# Substitutions in a nanobody directed at YloU

The target was the alkaline shock family protein YloU from Actinomycetes.

Target sequence: MSTIDQRHAPVNTEPMRQAFAHEAVVAMEADGDIRALGAAITVALCGHWEHDPPCPLAPHHTAAERFGAKIRLRVLFATDPAAEADVRGRIEGALARTGLNGPDGVTTRWQVHSARPSPVREDEAEHAERLVQA

Starting nanobody, numbered sequentially along the chain: QVQLQESGGGLVQAGGSLRLSCAASGSSILDNIVTWYRQAPGKQREWVATMFFGVLVQYASSVEGRFTLSRDNAKNTVYLQMNSLKPEDTAVYYCNLKDDFNGYWGQGTQVTVSS

The predicted pose of the binder on its target:
């Protein structure tokens, strides 16, 4: 177990992990499992899961809420600001796929209507800070 | 506190089948990433299969077509159905559950495939 040596702490010029949010609206059949959206995003950000948490590129959490015929999606993520655009592109790429196959042979399909950056909300601030420090 | 209990291991002849169970408590398998790993003596731990939030599955190429993940939500349990077993599948199989921040491990269950 190493100890941080404060005698040699240089001025930190490396970007630090910061919190961001992305929101989307997705159409999905009424019997579709809304967790499929979070699964697609997690695979796009982290791949298969051979490492310990958190996700190395972007610790994140996907929240999905059904609103009529549409799903309101929020992805809260923490990453190096230099990687923000890459992370957002991966999220949008995952949503641009139209579905995933589930464990029971059930395919969940969807169609993205919109996706865009969003500010971190006040009620997300505690969770966002945990992701930053993860 | 999150706890995982594996079961279903045992001795089986090549070509046979076993079903492993990973029963979770303290957190839902539907909110988390549940992974099976295996480790044979003297070898590195090997990824076998992952279930993401109960709705997406991925398999290592060495087991695809032979192993199948499933779940029982009421029991908060993930299953690994292992068919067409080979001697090289012999290992201790471990269940792992990951939330956004932490990973949790079961104690492992031994699978031994005799030729």
């Amino acid at each position: 177990m190493s100890t941080i040596d404060q005698r040699h702490a240089p001025v930190n010029t490396e970007p630090m992990r910061q919190a961001f949010a992305h929101e989307a609206v997705v159409a999905m059949e009424a019997d579709g499992d809304i967790r499929a959206l979070g699964a697609a995003i997690t695979v796009a950000l982290c791949g298969h899961w051979e490492h310990d948490p958190p996700c190395p590129l972007a610790p994140h959490h996907t929240a999905a809420e059904r609103f009529g015929a549409k799903i309101r999606l929020r992805v809260l993520f923490a990453t190096d600001p230099a990687a923000e655009a890459d992370v957002r592109g991966r999220i949008e790429g995952a949503l641009a796929r139209t579905g995933l196959n589930g464990p029971d042979g059930v395919t969940t399909r969807w169609q993205v209507h919109s996706a865009r950056p969003s500010p971190v909300r006040e009620d997300e601030a505690e969770h966002a800070e945990r992701l930053v420090q993860a | 506190q999150v706890q995982l209990q594996e079961s279903g291991g045992g001795l089986v002849q090549a070509g046979g089948s076993l079903r492993l169970s990973c029963a979770a408590s303290g957190s839902s398998i539907l909110d988390n990433i549940v992974t099976w790993y295996r480790q044979a003596p003297g070898k590195q731990r090997e990824w076998v299969a992952t279930m993401f939030f109960g709705v997406l599955v991925q398999y290592a190429s060495s087991v695809e077509g032979r192993f199948t993940l499933s779940r029982d939500n009421a029991k908060n349990t993930v299953y690994l159905q292992m068919n067409s077993l080979k001697p090289e599948d012999t290992a201790v199989y471990y269940c792992n559950l990951k939330d956004d921040f932490n990973g949790y491990w079961g104690q492992g269950t031994q699978v031994t495939v005799s030729s």

All structures and effects described here were predicted computationally, and none was tested by experiment.

1. Phe53Met had a predicted consequence for complex formation: a loss. In CDR2, Phe53 had rested against target Arg35, Gly38 and Ala39, with a backbone hydrogen bond to Arg35. Methionine lost that bond and the Gly38 contact, and binder Asp100 lost its hydrogen bond to target His127. A flat ring probably fitted this helical surface better.

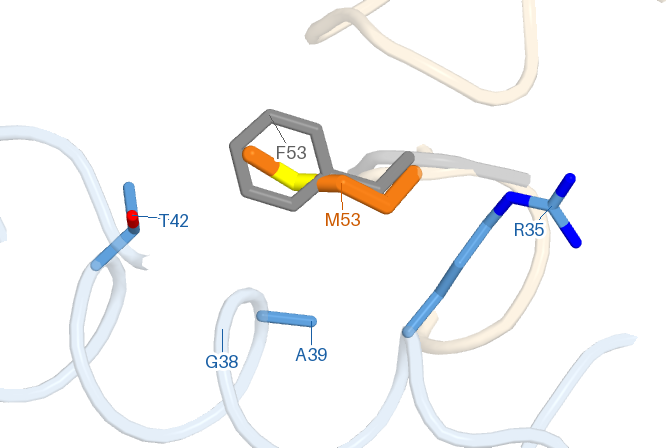
Phe53Met, with the old side chain gray, the new one orange, and target Arg35, Gly38, Ala39 and Thr42 blue. The close-ups each come from a single predicted structure, whose polar contacts are dashed; the description keeps to bonds found in a majority of the models.

2. Leu30Tyr appeared detrimental to predicted binding. Leu30, in CDR1, had lain against target Arg35. Tyrosine kept that contact and added a backbone hydrogen bond to it, while binder Arg71 gained a salt bridge with target Asp104. These added contacts did not explain the loss.

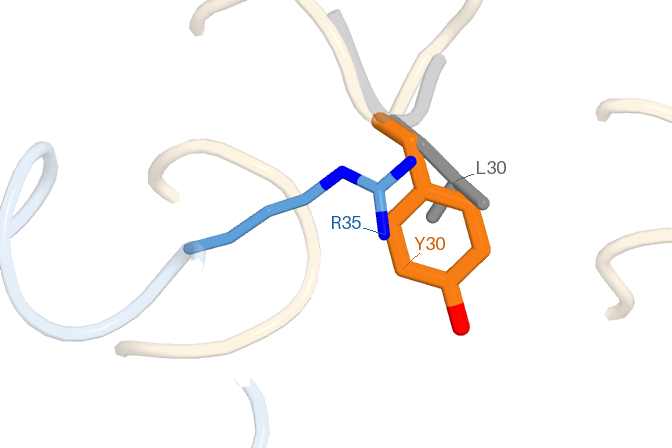
Leu30Tyr beside target Arg35.

3. For Ile33Thr, the predicted outcome was essentially no change in affinity. Ile33, in CDR1, had packed against target Trp49, which the smaller, more polar threonine only grazed. That packing seemed to contribute little, and the parent sequence kept isoleucine.

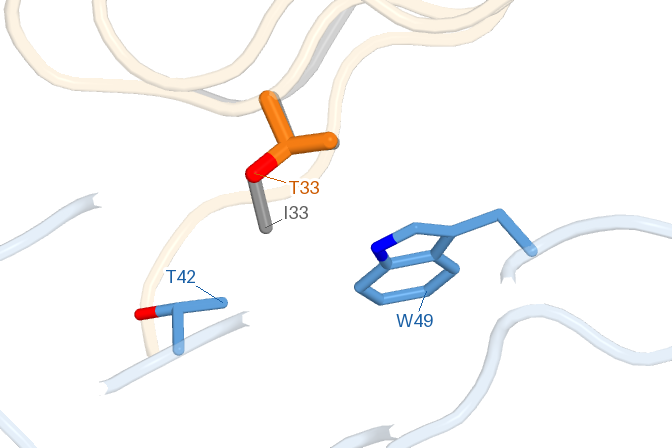
Ile33Thr with target Thr42 and Trp49.

4. As far as modelled binding went, Gly54Tyr/Val55Tyr/Lys98Ile was strongly detrimental. In CDR2, Gly54 had brushed target Pro103 and Val55 had contacted target Asp33 and Arg35; in CDR3, Lys98 had met target Trp49 and Pro53. The variant could not be placed reliably on the target. Two adjacent tyrosines may have crowded the interface, but no single substitution could be blamed.

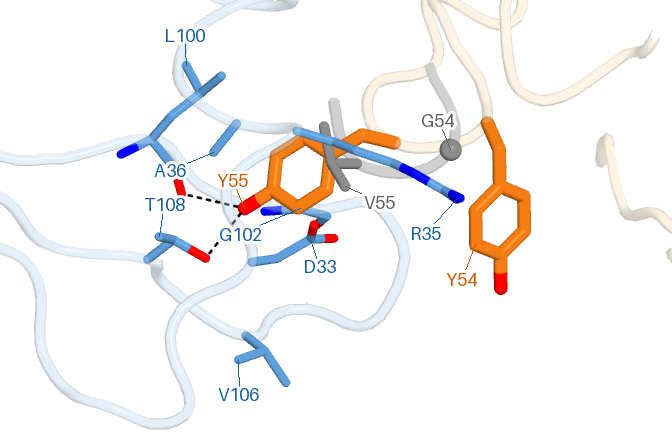
Gly54Tyr and Val55Tyr among target residues including Asp33, Arg35 and Leu100.

5. Introduced into the binder, Lys98Arg/Asp100Ser/Phe101Arg compromised the predicted affinity. With these CDR3 changes the nanobody shifted on the target. Arg98 hydrogen-bonded to the backbone of target Trp49 and contacted Glu50 instead of Pro53. Ser100 lacked aspartate's hydrogen bonds to target His61 and His127, and Arg101 found no stable partner where phenylalanine had covered target His127, Arg130 and Leu131. New contacts from binder Val57 to target Asn101 and Gly102 apparently did not compensate.

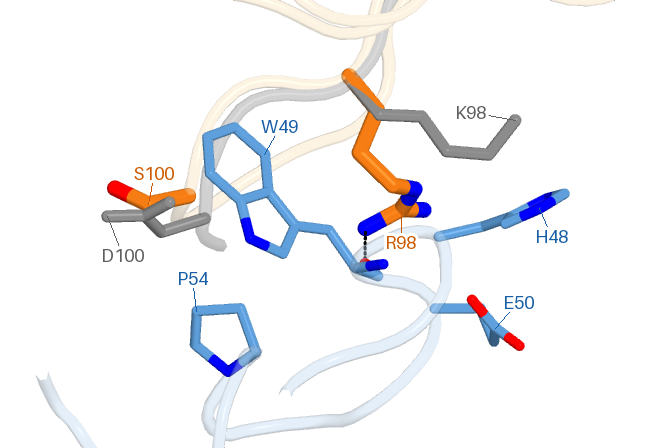
Lys98Arg and Asp100Ser near target His48, Trp49, Glu50 and Pro54, with the old binder superimposed on the new pose.

6. With Phe101His engineered in, the nanobody was predicted to be a much looser partner. Histidine traded the packing against target His127, Arg130 and Leu131 for a hydrogen bond to the Arg130 backbone and contact with Ala134. Binder Asp100 also lost its bond to target His61. This patch seemed to prefer a nonpolar side chain.

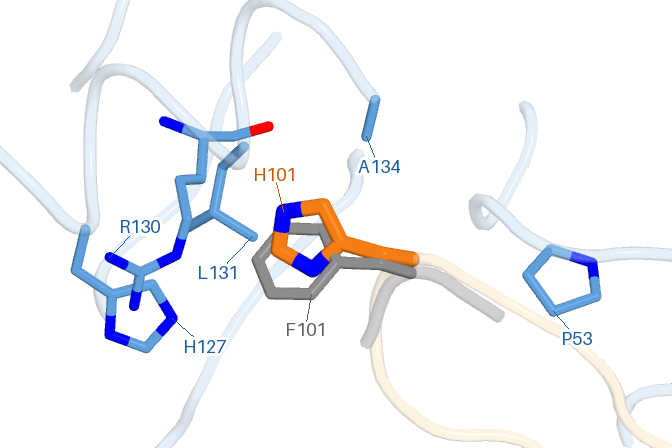
Phe101His with target His127, Arg130, Leu131 and Ala134.

7. The computed consequence of Lys98Ser for complex formation was a gain. Serine preserved lysine's contacts with target Trp49 and Pro53 and added a hydrogen bond to Trp49. Binder Thr50 gained a bond to the backbone of target His48, a residue that binder Phe52 and Gln58 now also contacted. The short side chain may have allowed a closer fit. This variant became the parent sequence.

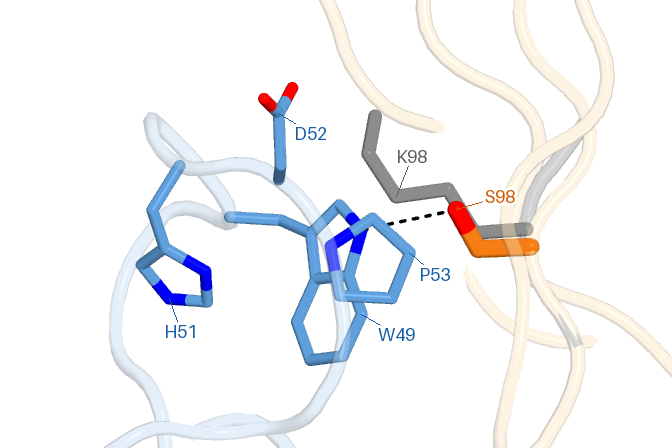
Lys98Ser with target Trp49, His51, Asp52 and Pro53.

8. Thr35Ser/Thr50Glu/Met51Gly appeared highly detrimental to computed binding. In CDR1, Ser35 lost threonine's faint contact with target Trp49. In CDR2, Glu50 lost the bond to the target His48 backbone, while position 51 had no stable contact before or after. Binder Ile33 and Tyr37 also lost interactions with target Trp49, as did binder Trp47 with target Glu50. Disrupted contact with this target loop was a plausible cause.

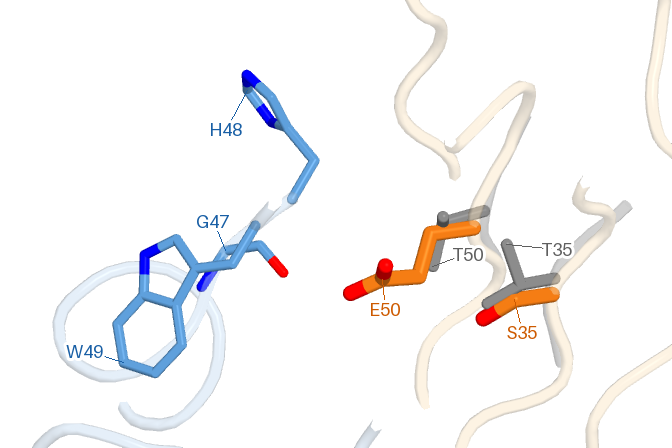
Thr35Ser and Thr50Glu near target Gly47, His48 and Trp49.

9. For Phe101Val, the predicted outcome was a gain of affinity. Valine retained packing against target Arg130 and Leu131 and reached Ala134 in place of His127, although binder Asp100 lost its bond to target His61. Set beside the histidine result, this suggested that nonpolar character mattered more than a ring. Val101 joined Ser98 in the parent sequence.

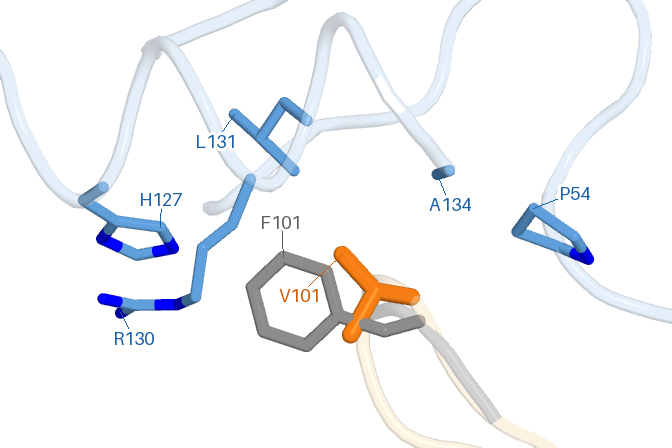
Phe101Val with target His127, Arg130, Leu131 and Ala134.

10. For predicted binding to the target, Ile33Val/Val57Leu/Asp100Ser was detrimental. Val33 and the CDR2 residue Leu57 maintained the contacts with target Trp49 and Pro103, respectively. Asp100 had touched target His61 and Leu131 and bonded to His127; serine instead met target Pro59 and His60, bonding to the latter's backbone. Binder Thr50 and Phe52 lost interactions with target His48. Removing the aspartate may have contributed, but its effect was not isolated.

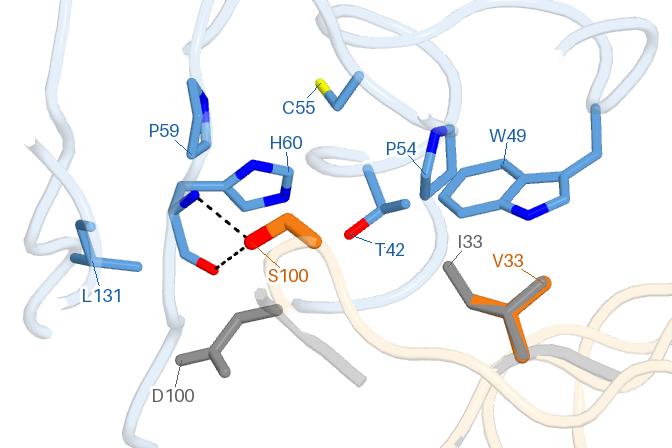
Ile33Val and Asp100Ser with target residues including Trp49, Pro59, His60 and Leu131.

11. Once introduced, Gly54Asn/Asn96Gly/Gly103Thr gave a severely compromised computed affinity. Asn54, like glycine, only skimmed target Pro103. In CDR3, Gly96 lost a marginal contact with target Pro53, while Thr103 gained a firmer one. The hydrogen bonds from binder Thr50 and Ser98 to target His48 and Trp49 disappeared, though new interactions included a salt bridge from binder Asp31 to target Arg35. These mixed changes did not explain so large a loss; relocating glycines may have altered the loops' shapes.

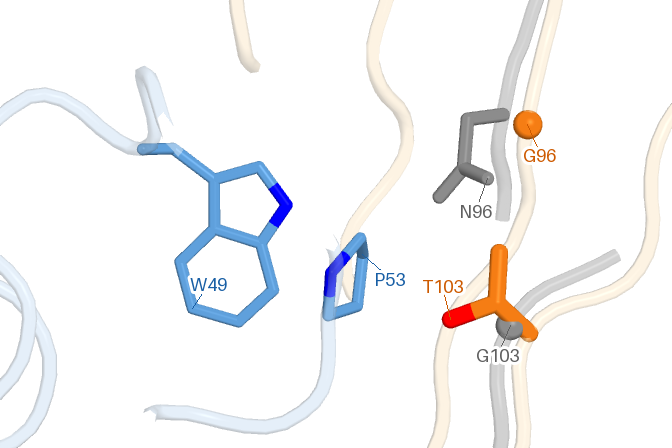
Asn96Gly and Gly103Thr near target Trp49 and Pro53.

12. With Phe52Ile/Leu56His/Gln58Glu built into CDR2, the target was expected to find the nanobody a tighter partner. Ile52 kept target Ala39 and Thr42 but exchanged Val43 and His48 for Trp49. His56 left target Ala39 and Val43, stayed against Leu100 and hydrogen-bonded to the Asn101 backbone. Glu58 replaced packing against target His48 with a hydrogen bond to Trp49. Binder Trp47 and Thr50 also settled against that tryptophan, although Thr50 and Ser98 lost their hydrogen bonds. Fuller enclosure of the indole ring may have helped. All three substitutions entered the parent sequence, their individual contributions unresolved.

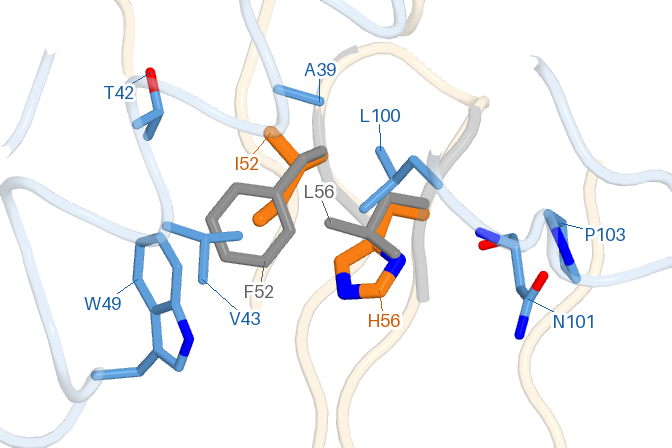
Phe52Ile and Leu56His with target residues including Ala39, Thr42, Trp49, Leu100 and Asn101.

13. Leu30Tyr/Val55Ile/Asp100Ser brought a modelled loss in complex formation. Tyr30 added hydrogen bonds to target Asp33 and Arg35, and Ile55 extended valine's contacts to target Ala36. Ser100 made only glancing contacts, giving up the bond to target His127 and the packing against His61 and Leu131. Leu30Tyr had already been unfavorable alone, so serine was not necessarily responsible.

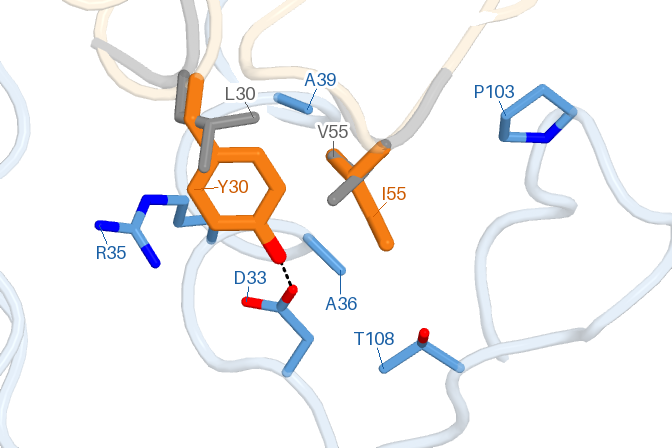
Leu30Tyr and Val55Ile near target Asp33, Arg35 and Ala36.

14. Thr50Trp appeared detrimental to binding in the model. Threonine had sat against target Trp49, whereas tryptophan lay against target Gly47 and His48. Binder Ile52 lost its packing with target Trp49, and binder Glu58 its hydrogen bond to it. The bulky ring probably disturbed the arrangement around that residue.

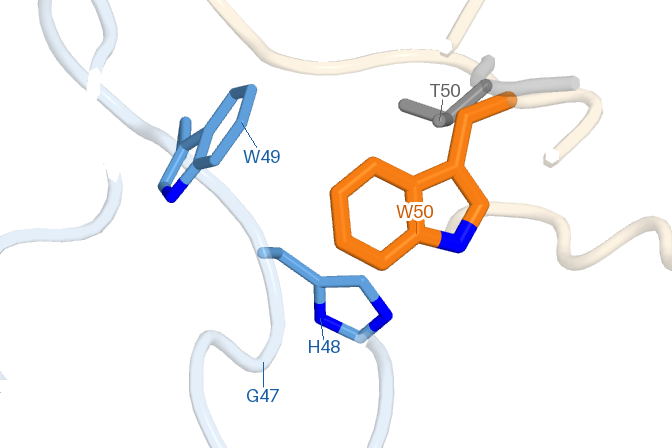
Thr50Trp with target Gly47, His48 and Trp49.

15. For Gly103Leu, the prediction was no appreciable change in affinity. Glycine had scarcely reached target Pro53, while leucine packed against both Pro53 and Pro54, and binder Met51 gained contact with target Pro103. The extra contact brought no evident benefit, and the parent sequence kept glycine.

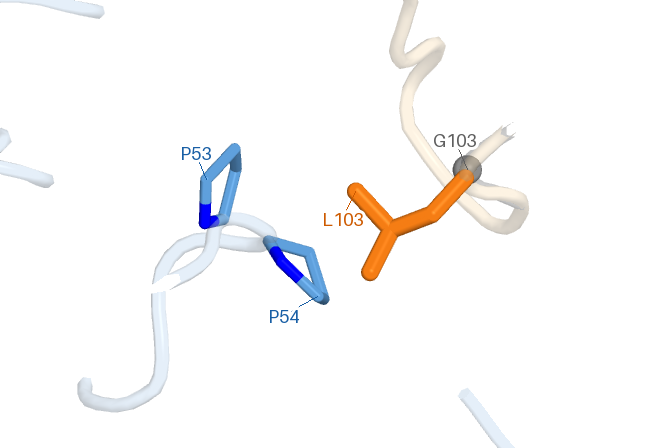
Gly103Leu beside target Pro53 and Pro54.

16. As far as computed binding went, Phe53Leu/Val55Pro/Glu58Ala was very detrimental. Leu53 retained only target Gly38, losing Ala39 and both the packing and backbone bond with Arg35. Pro55 kept target Arg35 but exchanged Asp33 for Ala36, and Ala58 could not replace glutamate's hydrogen bond to target Trp49. Losses at two patches, perhaps with proline straining CDR2, offered a likely explanation.

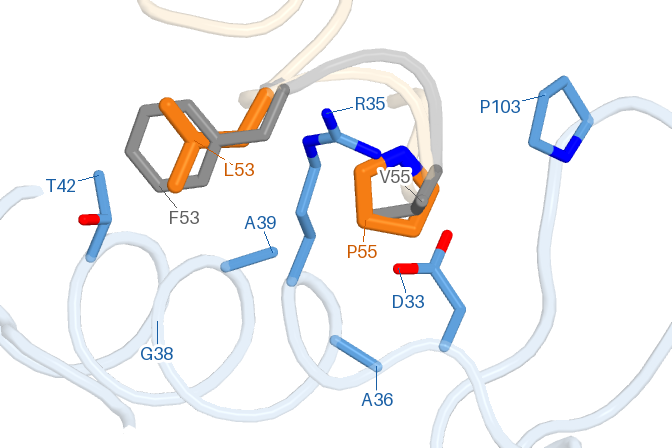
Phe53Leu and Val55Pro with target Asp33, Arg35, Ala36, Gly38 and Ala39.

17. Introduced alone, Phe53Ile gave a reduced predicted affinity. Like methionine, isoleucine still met target Arg35 and Ala39 but lost the Gly38 contact and the backbone bond to Arg35. Glycine leaves a shallow hollow on a helix, which an aromatic ring may have covered better than any aliphatic side chain tried.

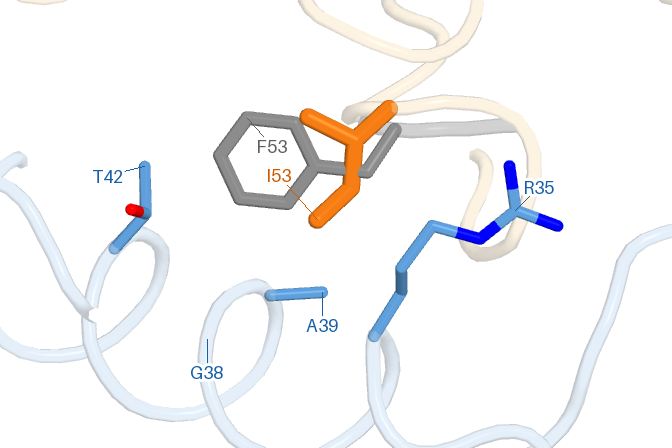
Phe53Ile with target Arg35, Gly38, Ala39 and Thr42.

18. With Val101Ile engineered in, the nanobody was predicted to be an essentially unchanged partner. In this parent sequence valine packed only against target Arg130. Isoleucine added target Leu131, and binder Met51 gained contact with target Pro103. Either branched nonpolar residue seemed acceptable, and valine was retained.

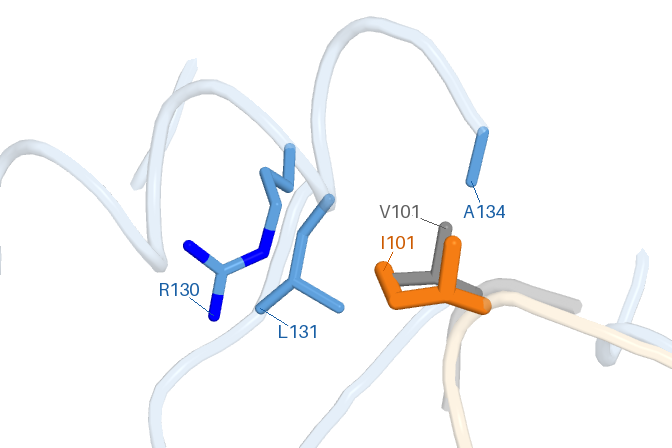
Val101Ile with target Arg130, Leu131 and Ala134.

The best design was variant 12, carrying Phe52Ile/Leu56His/Gln58Glu/Lys98Ser/Phe101Val. It was predicted to bind far better than the starting nanobody, and its interface was modelled with confidence.

Final sequence: QVQLQESGGGLVQAGGSLRLSCAASGSSILDNIVTWYRQAPGKQREWVATMIFGVHVEYASSVEGRFTLSRDNAKNTVYLQMNSLKPEDTAVYYCNLSDDVNGYWGQGTQVTVSS

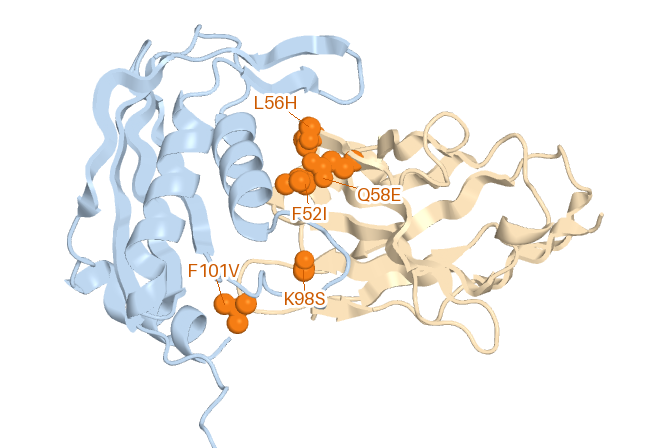
The final complex, with the target pale blue, the binder pale orange and the side chains that differ from the start as orange spheres.

Overall, the predictions favored a binder that surrounded target Trp49. Binder Ile33, Trp47, Thr50 and Ile52 packed against it, Glu58 hydrogen-bonded to it, and Tyr37 bonded to its backbone. Along the same target loop, a small polar serine at binder position 98 met Pro53 and outperformed lysine, while framework Arg45 formed a salt bridge with target Asp52.

Around the helix bearing target Arg35, the predictions favored an aromatic phenylalanine at binder position 53, flanked by aliphatic Leu30 and Val55. Binder His56 and Val57 engaged the target stretch from Leu100 to Pro103. Near target Arg130, binder position 101 did best as valine or isoleucine. Binder Asp100, bonded to target His127, seemed worth keeping, although it was only ever replaced alongside other residues.

The predictions argued against methionine or isoleucine at binder position 53, histidine at 101, tryptophan at 50 and tyrosine at 30. Combinations that added or removed glycines also fared badly, with no single cause isolated. Extra contacts alone did not reliably improve predicted binding.